Target, a DUF769 domain-containing protein from Xylella fastidiosa: YSNTSNTYQPDGTVLRNPDGTPQKKMDKWWKFNPLCKAEFAGGNGIYFGIRSAASESIETYLQKTIELVSAPDRDYKSHRFIEAPRTETRWGNTWTWFSAYLPSPVGDGMEIWMTPIGDSGYYVRVHMNFIEAARQKNTEDYQRARKLMDGILQSVVIQKQ

Starting design, a minibinder of 63 residues: QIVLKLKVDGAEYEVMPDPDDPNTVIIALREKDEDGEETYKWRERVTMDPGDELLITVRPEEE

This is the structural model for those sequences.
Amino acid sequence: YSNTSNTYQPDGTVLRNPDGTPQKKMDKWWKFNPLCKAEFAGGNGIYFGIRSAASESIETYLQKTIELVSAPDRDYKSHRFIEAPRTETRWGNTWTWFSAYLPSPVGDGMEIWMTPIGDSGYYVRVHMNFIEAARQKNTEDYQRARKLMDGILQSVVIQKQ
Amino acid sequence: QIVLKLKVDGAEYEVMPDPDDPNTVIIALREKDEDGEETYKWRERVTMDPGDELLITVRPEEE
């Protein structure tokens, strides 16, 4: 239940154990009261990520998501967009975002917001998992998660120095 | 050259490239001390290989 990342030497190379495997360190965590903590298998409600566009661009990720939601597979007919994908300028950033119902062992609702980090070749991805029934009923747990997610989205500032 | 800032429940985070190493990202949590002065509670350097994703995960505060 903790994430790890590589440890690096001063020259930028990966520090390795005697057996040649990368030496790991524990990732940092933020603490929240997530919406679905009692009903949620993944242990996390909101993710803030930085991703390489060269590895998978916003457009490629979005296209794969559209294909997943639209798949002709009989078992995925319950999949749907709650909010269809769109690109808009909000809070000073150009966001591409959507919300979807995609049942899995770890939850059934997801909301994803993505914005480029200038011309760096990276982009921000903010991801909230939620229980759709809690959203529809506007439970107190959902309201708390919504407020946290909105606060994160509205606070993102990308400055070129 | 690029500084990414965000707030999580009032706590301000900064993410920026290391000016001396283009493959390294600096992540910092800012806070205010008792006198209201800005300081860093936590700061870390993370070097990313091509294709890596840096992930900061929000988790429940319970034990």

The site lay along two target strands and the hydrophobic surface beside them. The binder's first strand paired with the backbone of target Val157 to Gln161, while its fifth paired with target Ile46, Phe48 and Ile50. Binder Ile2, Leu4, Leu6 and Val8 covered nonpolar target residues including Ile117, Ile158, Phe48 and Ile152. Nothing was measured experimentally; all structures and binding effects here are computational predictions. Each trial altered the current lead, initially the starting design.

Once Glu44→Pro was made, the predicted interaction with the target was weakened. Glu44, in the binder's fourth strand, had no lasting contact with the target, yet the proline variant could not be placed reliably. Proline removes both a charge and a backbone hydrogen-bond donor, and either loss may have mattered.

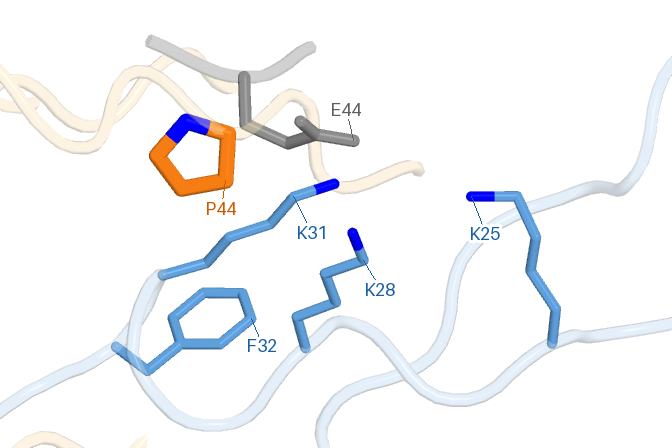
Binder Glu44→Pro, with the old side chain in gray, the new one in orange, and target Lys25, Lys28, Lys31 and Phe32 in blue. Only one of the repeated predictions is pictured each time, with dashes for its possible hydrogen bonds; only those that persist from model to model count as bonds in the text.

The computed effect of Arg59→Val on binding, judged against the current lead, was about neutral. This loop arginine had only grazed target Lys31, whereas valine rested against it. Binder Glu44 and Asp52 picked up target Trp30 and Lys28, respectively, but binder Leu4 left target Ile158. Gains and losses may have cancelled, and the change was not kept.

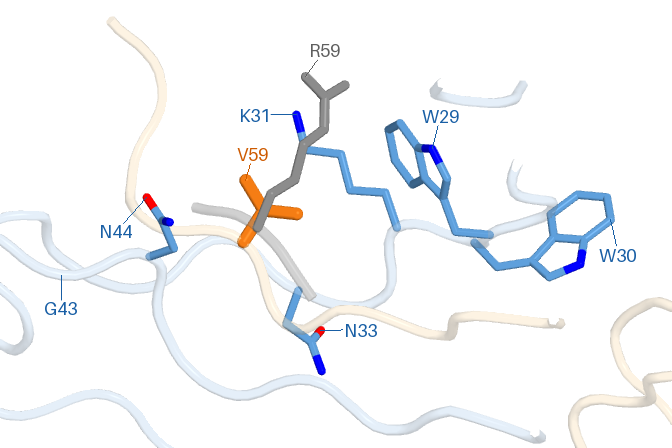
Binder Arg59→Val with target Trp29, Trp30, Lys31 and Asn33.

The trial of Val15→Ile came down to improved predicted binding. Both side chains reached from the second strand to target Ile50. Isoleucine keeps the branched shape that suits a strand and adds a carbon, so it probably filled the same hydrophobic contact more fully. This variant became the current lead.

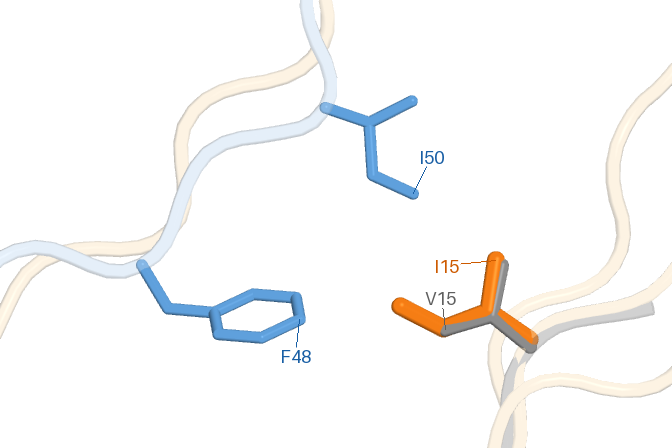
Binder Val15→Ile with target Phe48 and Ile50.

The affinity predicted with Glu44→Leu trailed far behind that of the current lead. The glutamate had no regular partner on the target, but with leucine no dependable bound arrangement emerged. Since leucine leaves the backbone able to hydrogen-bond, the result suggested that the glutamate side chain itself was useful. It stayed.

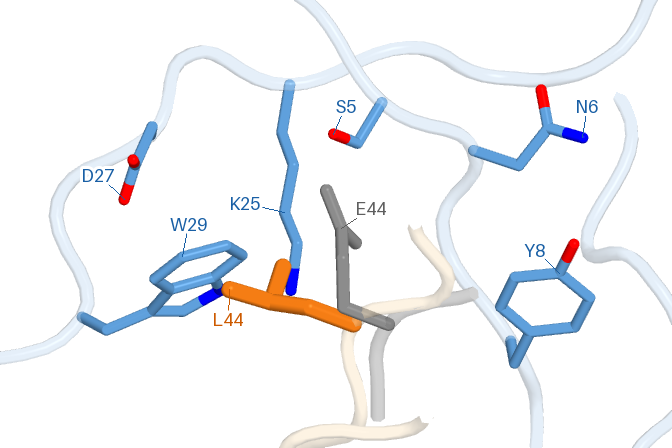
Binder Glu44→Leu with target Tyr8, Lys25, Asp27 and Trp29.

Grafting Tyr40→Trp onto the current lead left its modelled grip essentially unchanged. Neither aromatic residue engaged the target consistently from this fourth-strand position, so the larger ring presumably had little to offer. Binder Pro60 gained a contact with target Lys37, to no evident benefit, and Tyr40 was retained.

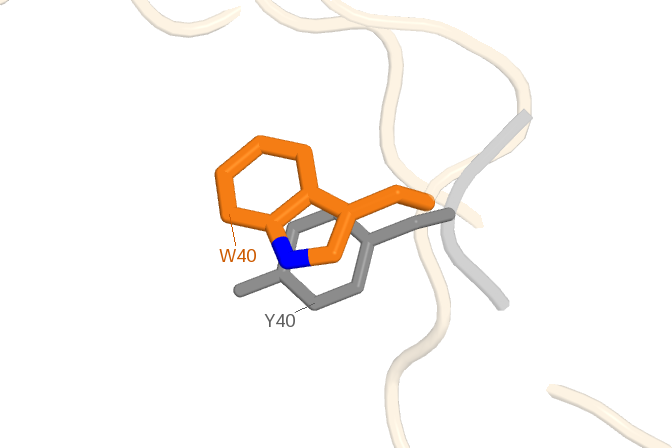
Binder Tyr40→Trp, with no target residue near enough to be drawn.

Binding after Val8→Glu was, by prediction, greatly reduced. Valine in the first strand had sat against target Ile152, and the glutamate variant found no convincing position on the target. A likely reason was the cost of pulling a charged group out of water and onto a nonpolar surface. The change was dropped.

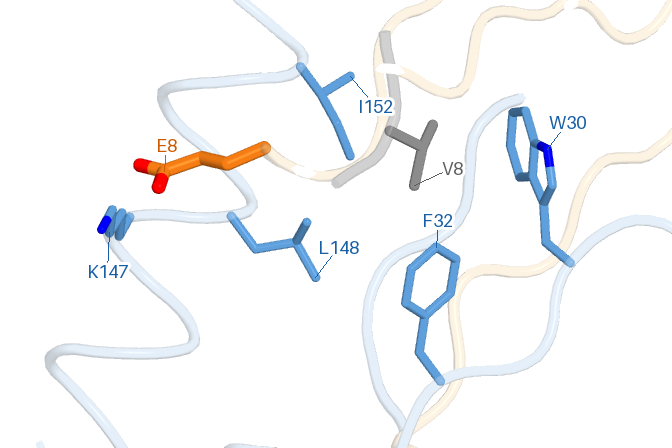
Binder Val8→Glu with target Trp30, Phe32, Leu148 and Ile152.

With Gly51→Asp in place, the computed interaction was undermined. The backbone of this loop glycine had hydrogen-bonded to target Ser55, which aspartate merely brushed. Glycine can adopt backbone angles that other residues resist, and the bond may have needed that freedom. A new contact between binder Leu55 and target Tyr47 did not compensate, so Gly51 stayed.

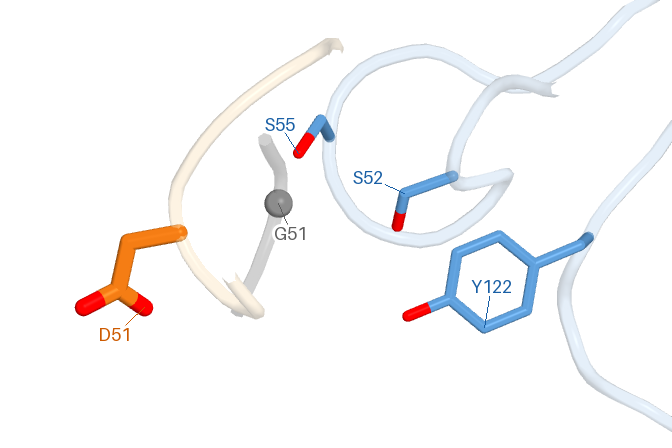
Binder Gly51→Asp with target Ser52, Ser55 and Tyr122.

Judged against the current lead, Ile27→Val had a roughly neutral effect on predicted binding. This third-strand position made no sustained target contact with either residue, which may explain why trimming a carbon mattered little. The change was not carried forward.

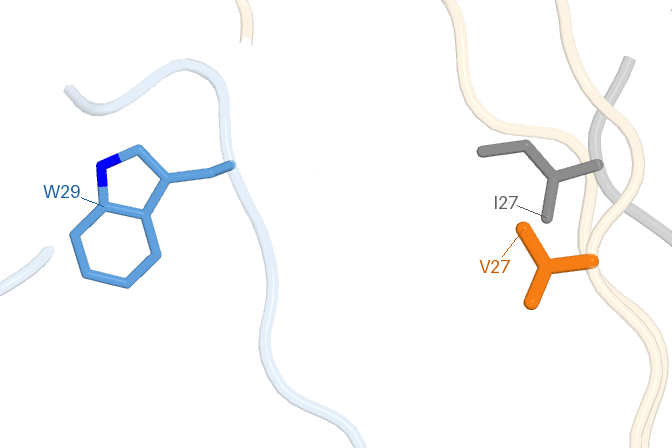
Binder Ile27→Val with target Trp29.

The bottom line on Val8→Met was poorer predicted binding. Methionine still met target Ile152, but the binder shifted, separating its Lys7 side chain from target Ser155 and losing the packing of its Val58 against target Ile46. Hydrophobicity alone was apparently insufficient, and the longer chain may have displaced the binder. Valine remained.

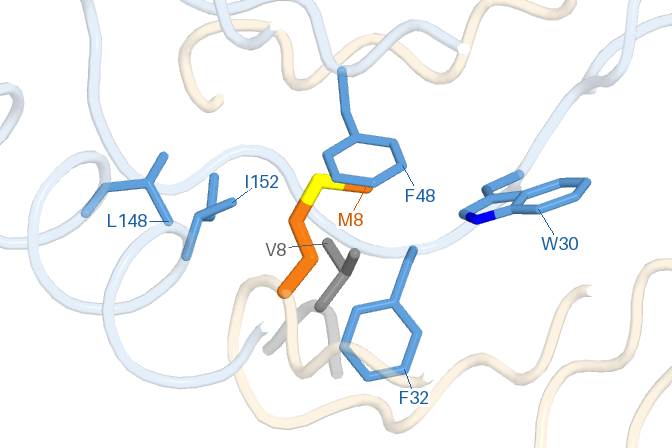
Binder Val8→Met with target Phe32, Phe48, Leu148 and Ile152.

The expected affinity with Tyr13→Thr fell far short of the current lead's. Tyr13, in the second strand, had no persistent target contact, and the threonine variant had no trustworthy binding mode. The contacts did not explain this, though the large ring may have supported the binder's own fold. Tyrosine was kept.

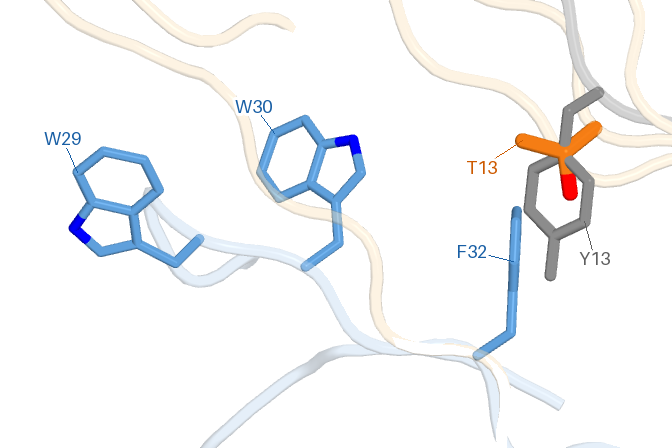
Binder Tyr13→Thr with target Trp29, Trp30 and Phe32.

Introducing Leu55→Pro loosened the current lead's predicted grip. Leucine had lightly touched target Tyr47, Phe48, Gly49 and Arg51, while proline held no stable contact. The position lies between binder Leu54 and Ile56, both hydrogen-bonded to the target's backbone, so proline probably disturbed the fifth strand where it paired. The variant was set aside.

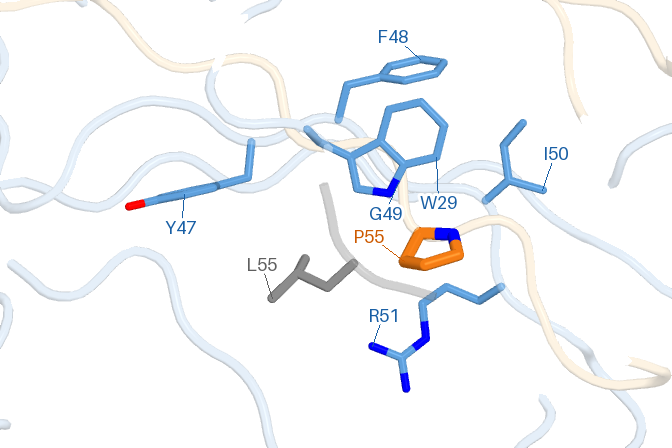
Binder Leu55→Pro with target Tyr47, Phe48, Gly49 and Arg51.

After Glu44→Val, binding was sharply reduced, at least as computed. Again, replacing a glutamate that lacked a steady target contact left the complex poorly defined. Valine favors strands, so strand disruption seemed an unlikely common cause. Proline, leucine and valine all removed a charged, polar group, which was the simpler inference. The lead kept Glu44.

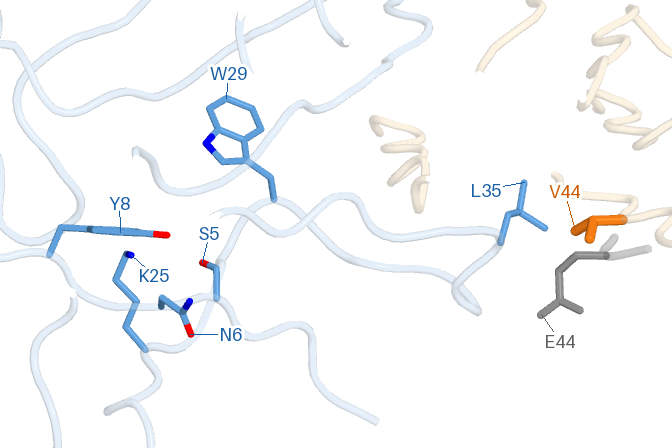
Binder Glu44→Val with target Tyr8, Lys25, Trp29 and Leu35.

Once Val8→Tyr was made, the modelled interaction weakened. Valine's contact with target Ile152 gave way to an uncertain placement of the whole binder. Taken with glutamate and methionine, the bulky ring suggested a space suited to something both small and nonpolar. The change was discarded.

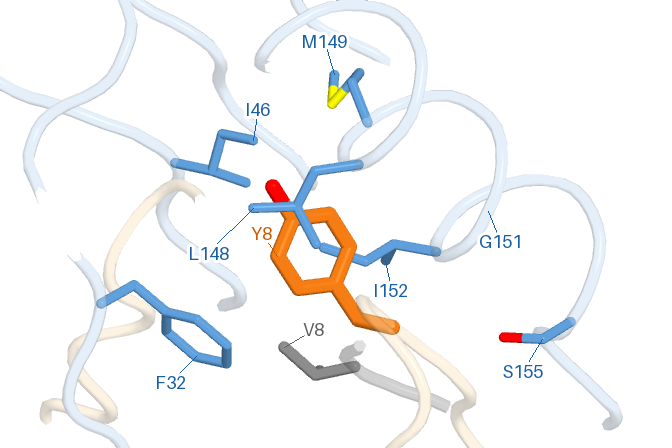
Binder Val8→Tyr with target Phe32, Ile46, Leu148 and Ile152.

The effect of Leu29→Glu on predicted binding was an improvement. Neither residue contacted the target steadily from the third strand. Elsewhere, binder Val58 gained target Ile152 and binder Val3 lost its packing against target Gln161. These differences offered no clear explanation, although glutamate might have suited the local surroundings within the binder. The variant became the current lead, with Ile15 carried along.

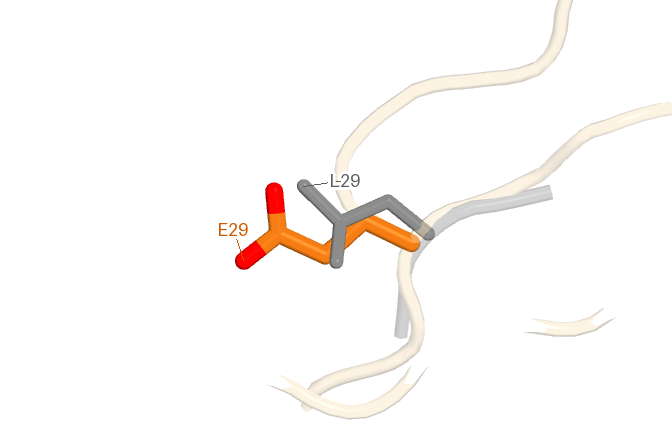
Binder Leu29→Glu, with no target residue within drawing distance.

For Leu6→Val, the upshot was much better predicted binding. Leucine in the first strand had touched target Phe32, Phe48 and Val156; valine kept Phe48 and Val156, and the binder moved. Its Ile2 gained packing against target Gly118 and Ser120, and its Pro22 backbone hydrogen-bonded to target Tyr122. Hydrogen bonds from binder Lys5 to target Gln159 and from binder Glu53 to target Ser52 disappeared, as did a salt bridge from binder Asp52 to target Lys28. The shorter, strand-favoring residue may have allowed a closer fit worth more than those polar links. This became the current lead.

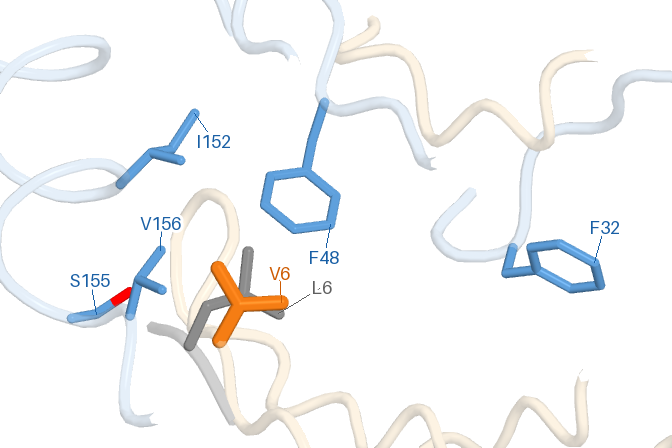
Binder Leu6→Val with target Phe32, Phe48, Ile152 and Val156.

The computed affinity with Ile2→Arg trailed that of the current lead. Isoleucine, at the start of the first strand, had nestled against the target loop from Ile117 to Ser120. Arginine kept target Ile117 and Gly118 but traded Asp119 and Ser120 for Ile158 and Lys160. Binder Lys5 regained its bond to target Gln159, while binder Leu4 lost target Ile158 and binder Pro22 and Val25 lost target Tyr122. A long, positive side chain beside a target lysine probably fitted less well than a compact hydrophobe. Ile2 stayed.

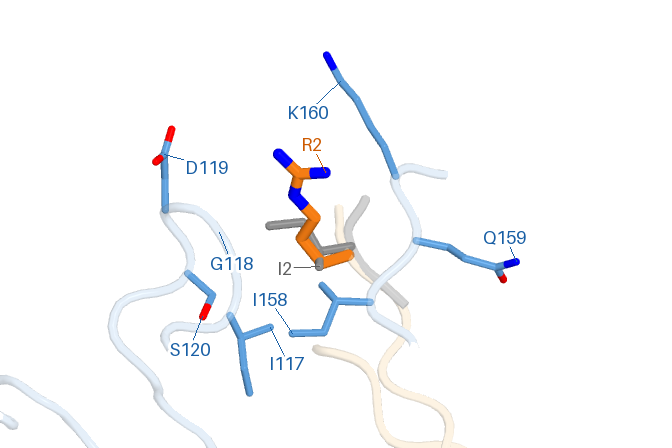
Binder Ile2→Arg with target Ile117, Gly118, Ile158 and Lys160.

Grafting Asp9→Gly onto the current lead improved its predicted grip. The loop aspartate had lain against target Cys36 and Leu148, whereas glycine made no regular contact. Removing a charge from nonpolar neighbors, or easing the turn after the first strand, could have helped. Binder Glu44 also gained a hydrogen bond to target Trp29, a possible clue to its earlier sensitivity. The change was carried forward.

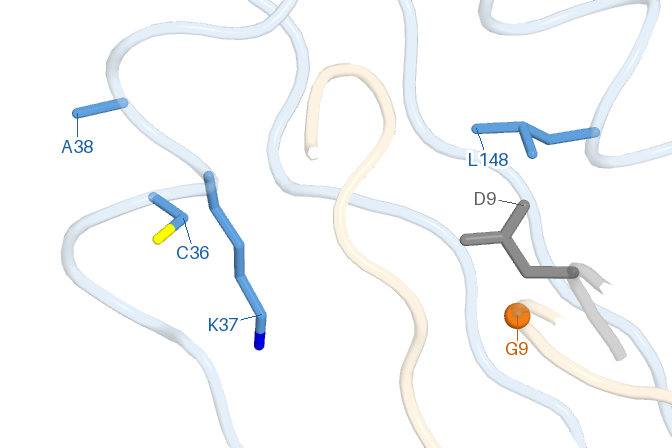
Binder Asp9→Gly with target Cys36, Lys37, Ala38 and Leu148.

Binding after Leu54→Pro was predicted to be much weaker. Leucine in the fifth strand had leaned on target Trp29 and shared a backbone hydrogen bond with target Ile50. Proline only skimmed target Trp29, Phe48 and Gly49, and its lack of an amide hydrogen probably broke the pairing. The binder shifted, its Ile2 leaving target Gly118 and Asp119 and its Leu4 exchanging target Ile158 for Ile50. New contacts from binder Lys5 to target Gln159 and binder Ile56 to target Phe32 did not make up the loss, and Leu54 was kept.

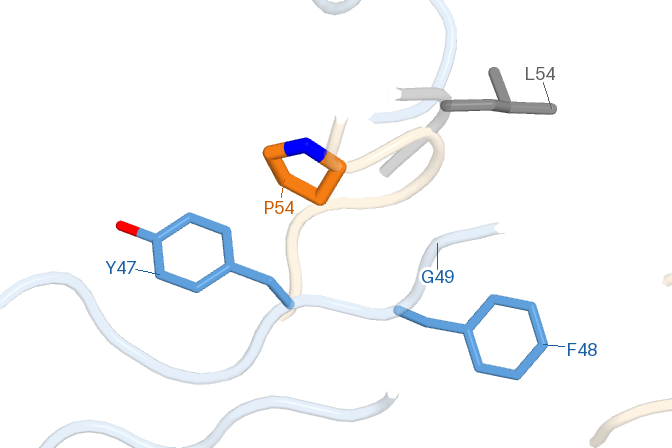
Binder Leu54→Pro with target Tyr47, Phe48 and Gly49.

The best design overall combined Val15→Ile, Leu29→Glu, Leu6→Val and Asp9→Gly. It was predicted to bind far better than the start, with a confidently modelled interface.

Final design: QIVLKVKVGGAEYEIMPDPDDPNTVIIAEREKDEDGEETYKWRERVTMDPGDELLITVRPEEE

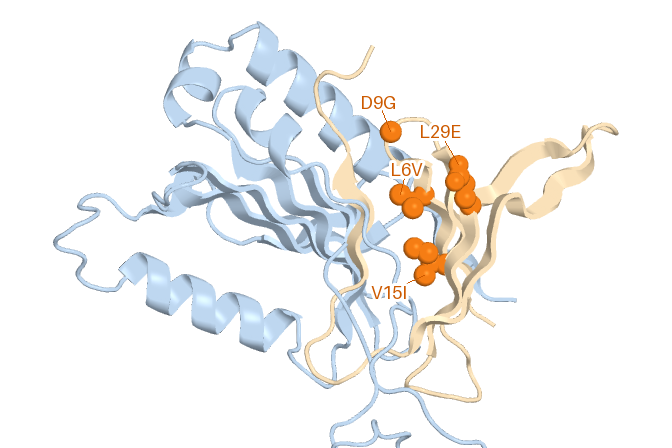
The whole final complex, with the target in pale blue, the binder in pale orange and side chains that differ from the start as orange spheres.

The predictions favored a binder that paired with both target strands, through the backbones of binder Gln1, Val3 and Lys5 on one side and Leu54, Ile56 and Val58 on the other. They favored branched hydrophobic side chains sized to each spot: binder Ile2 against the target's Ile117 loop, small valines at binder positions 6 and 8 against target Phe48, Val156 and Ile152, and the larger binder Ile15 against target Phe48 and Ile50. Binder Leu4 added to that packing, and binder Pro17, Pro22, Val25 and Met48 gathered around target Tyr122.

Elsewhere in the binder, the predictions preferred glycine at loop positions 9 and 51, glutamate at 29 and 44, and tyrosine at 13, even where direct contact was absent. They disfavored proline in the pairing fifth strand, arginine at 2, charge or extra bulk at 8, and nonpolar replacements for Glu44.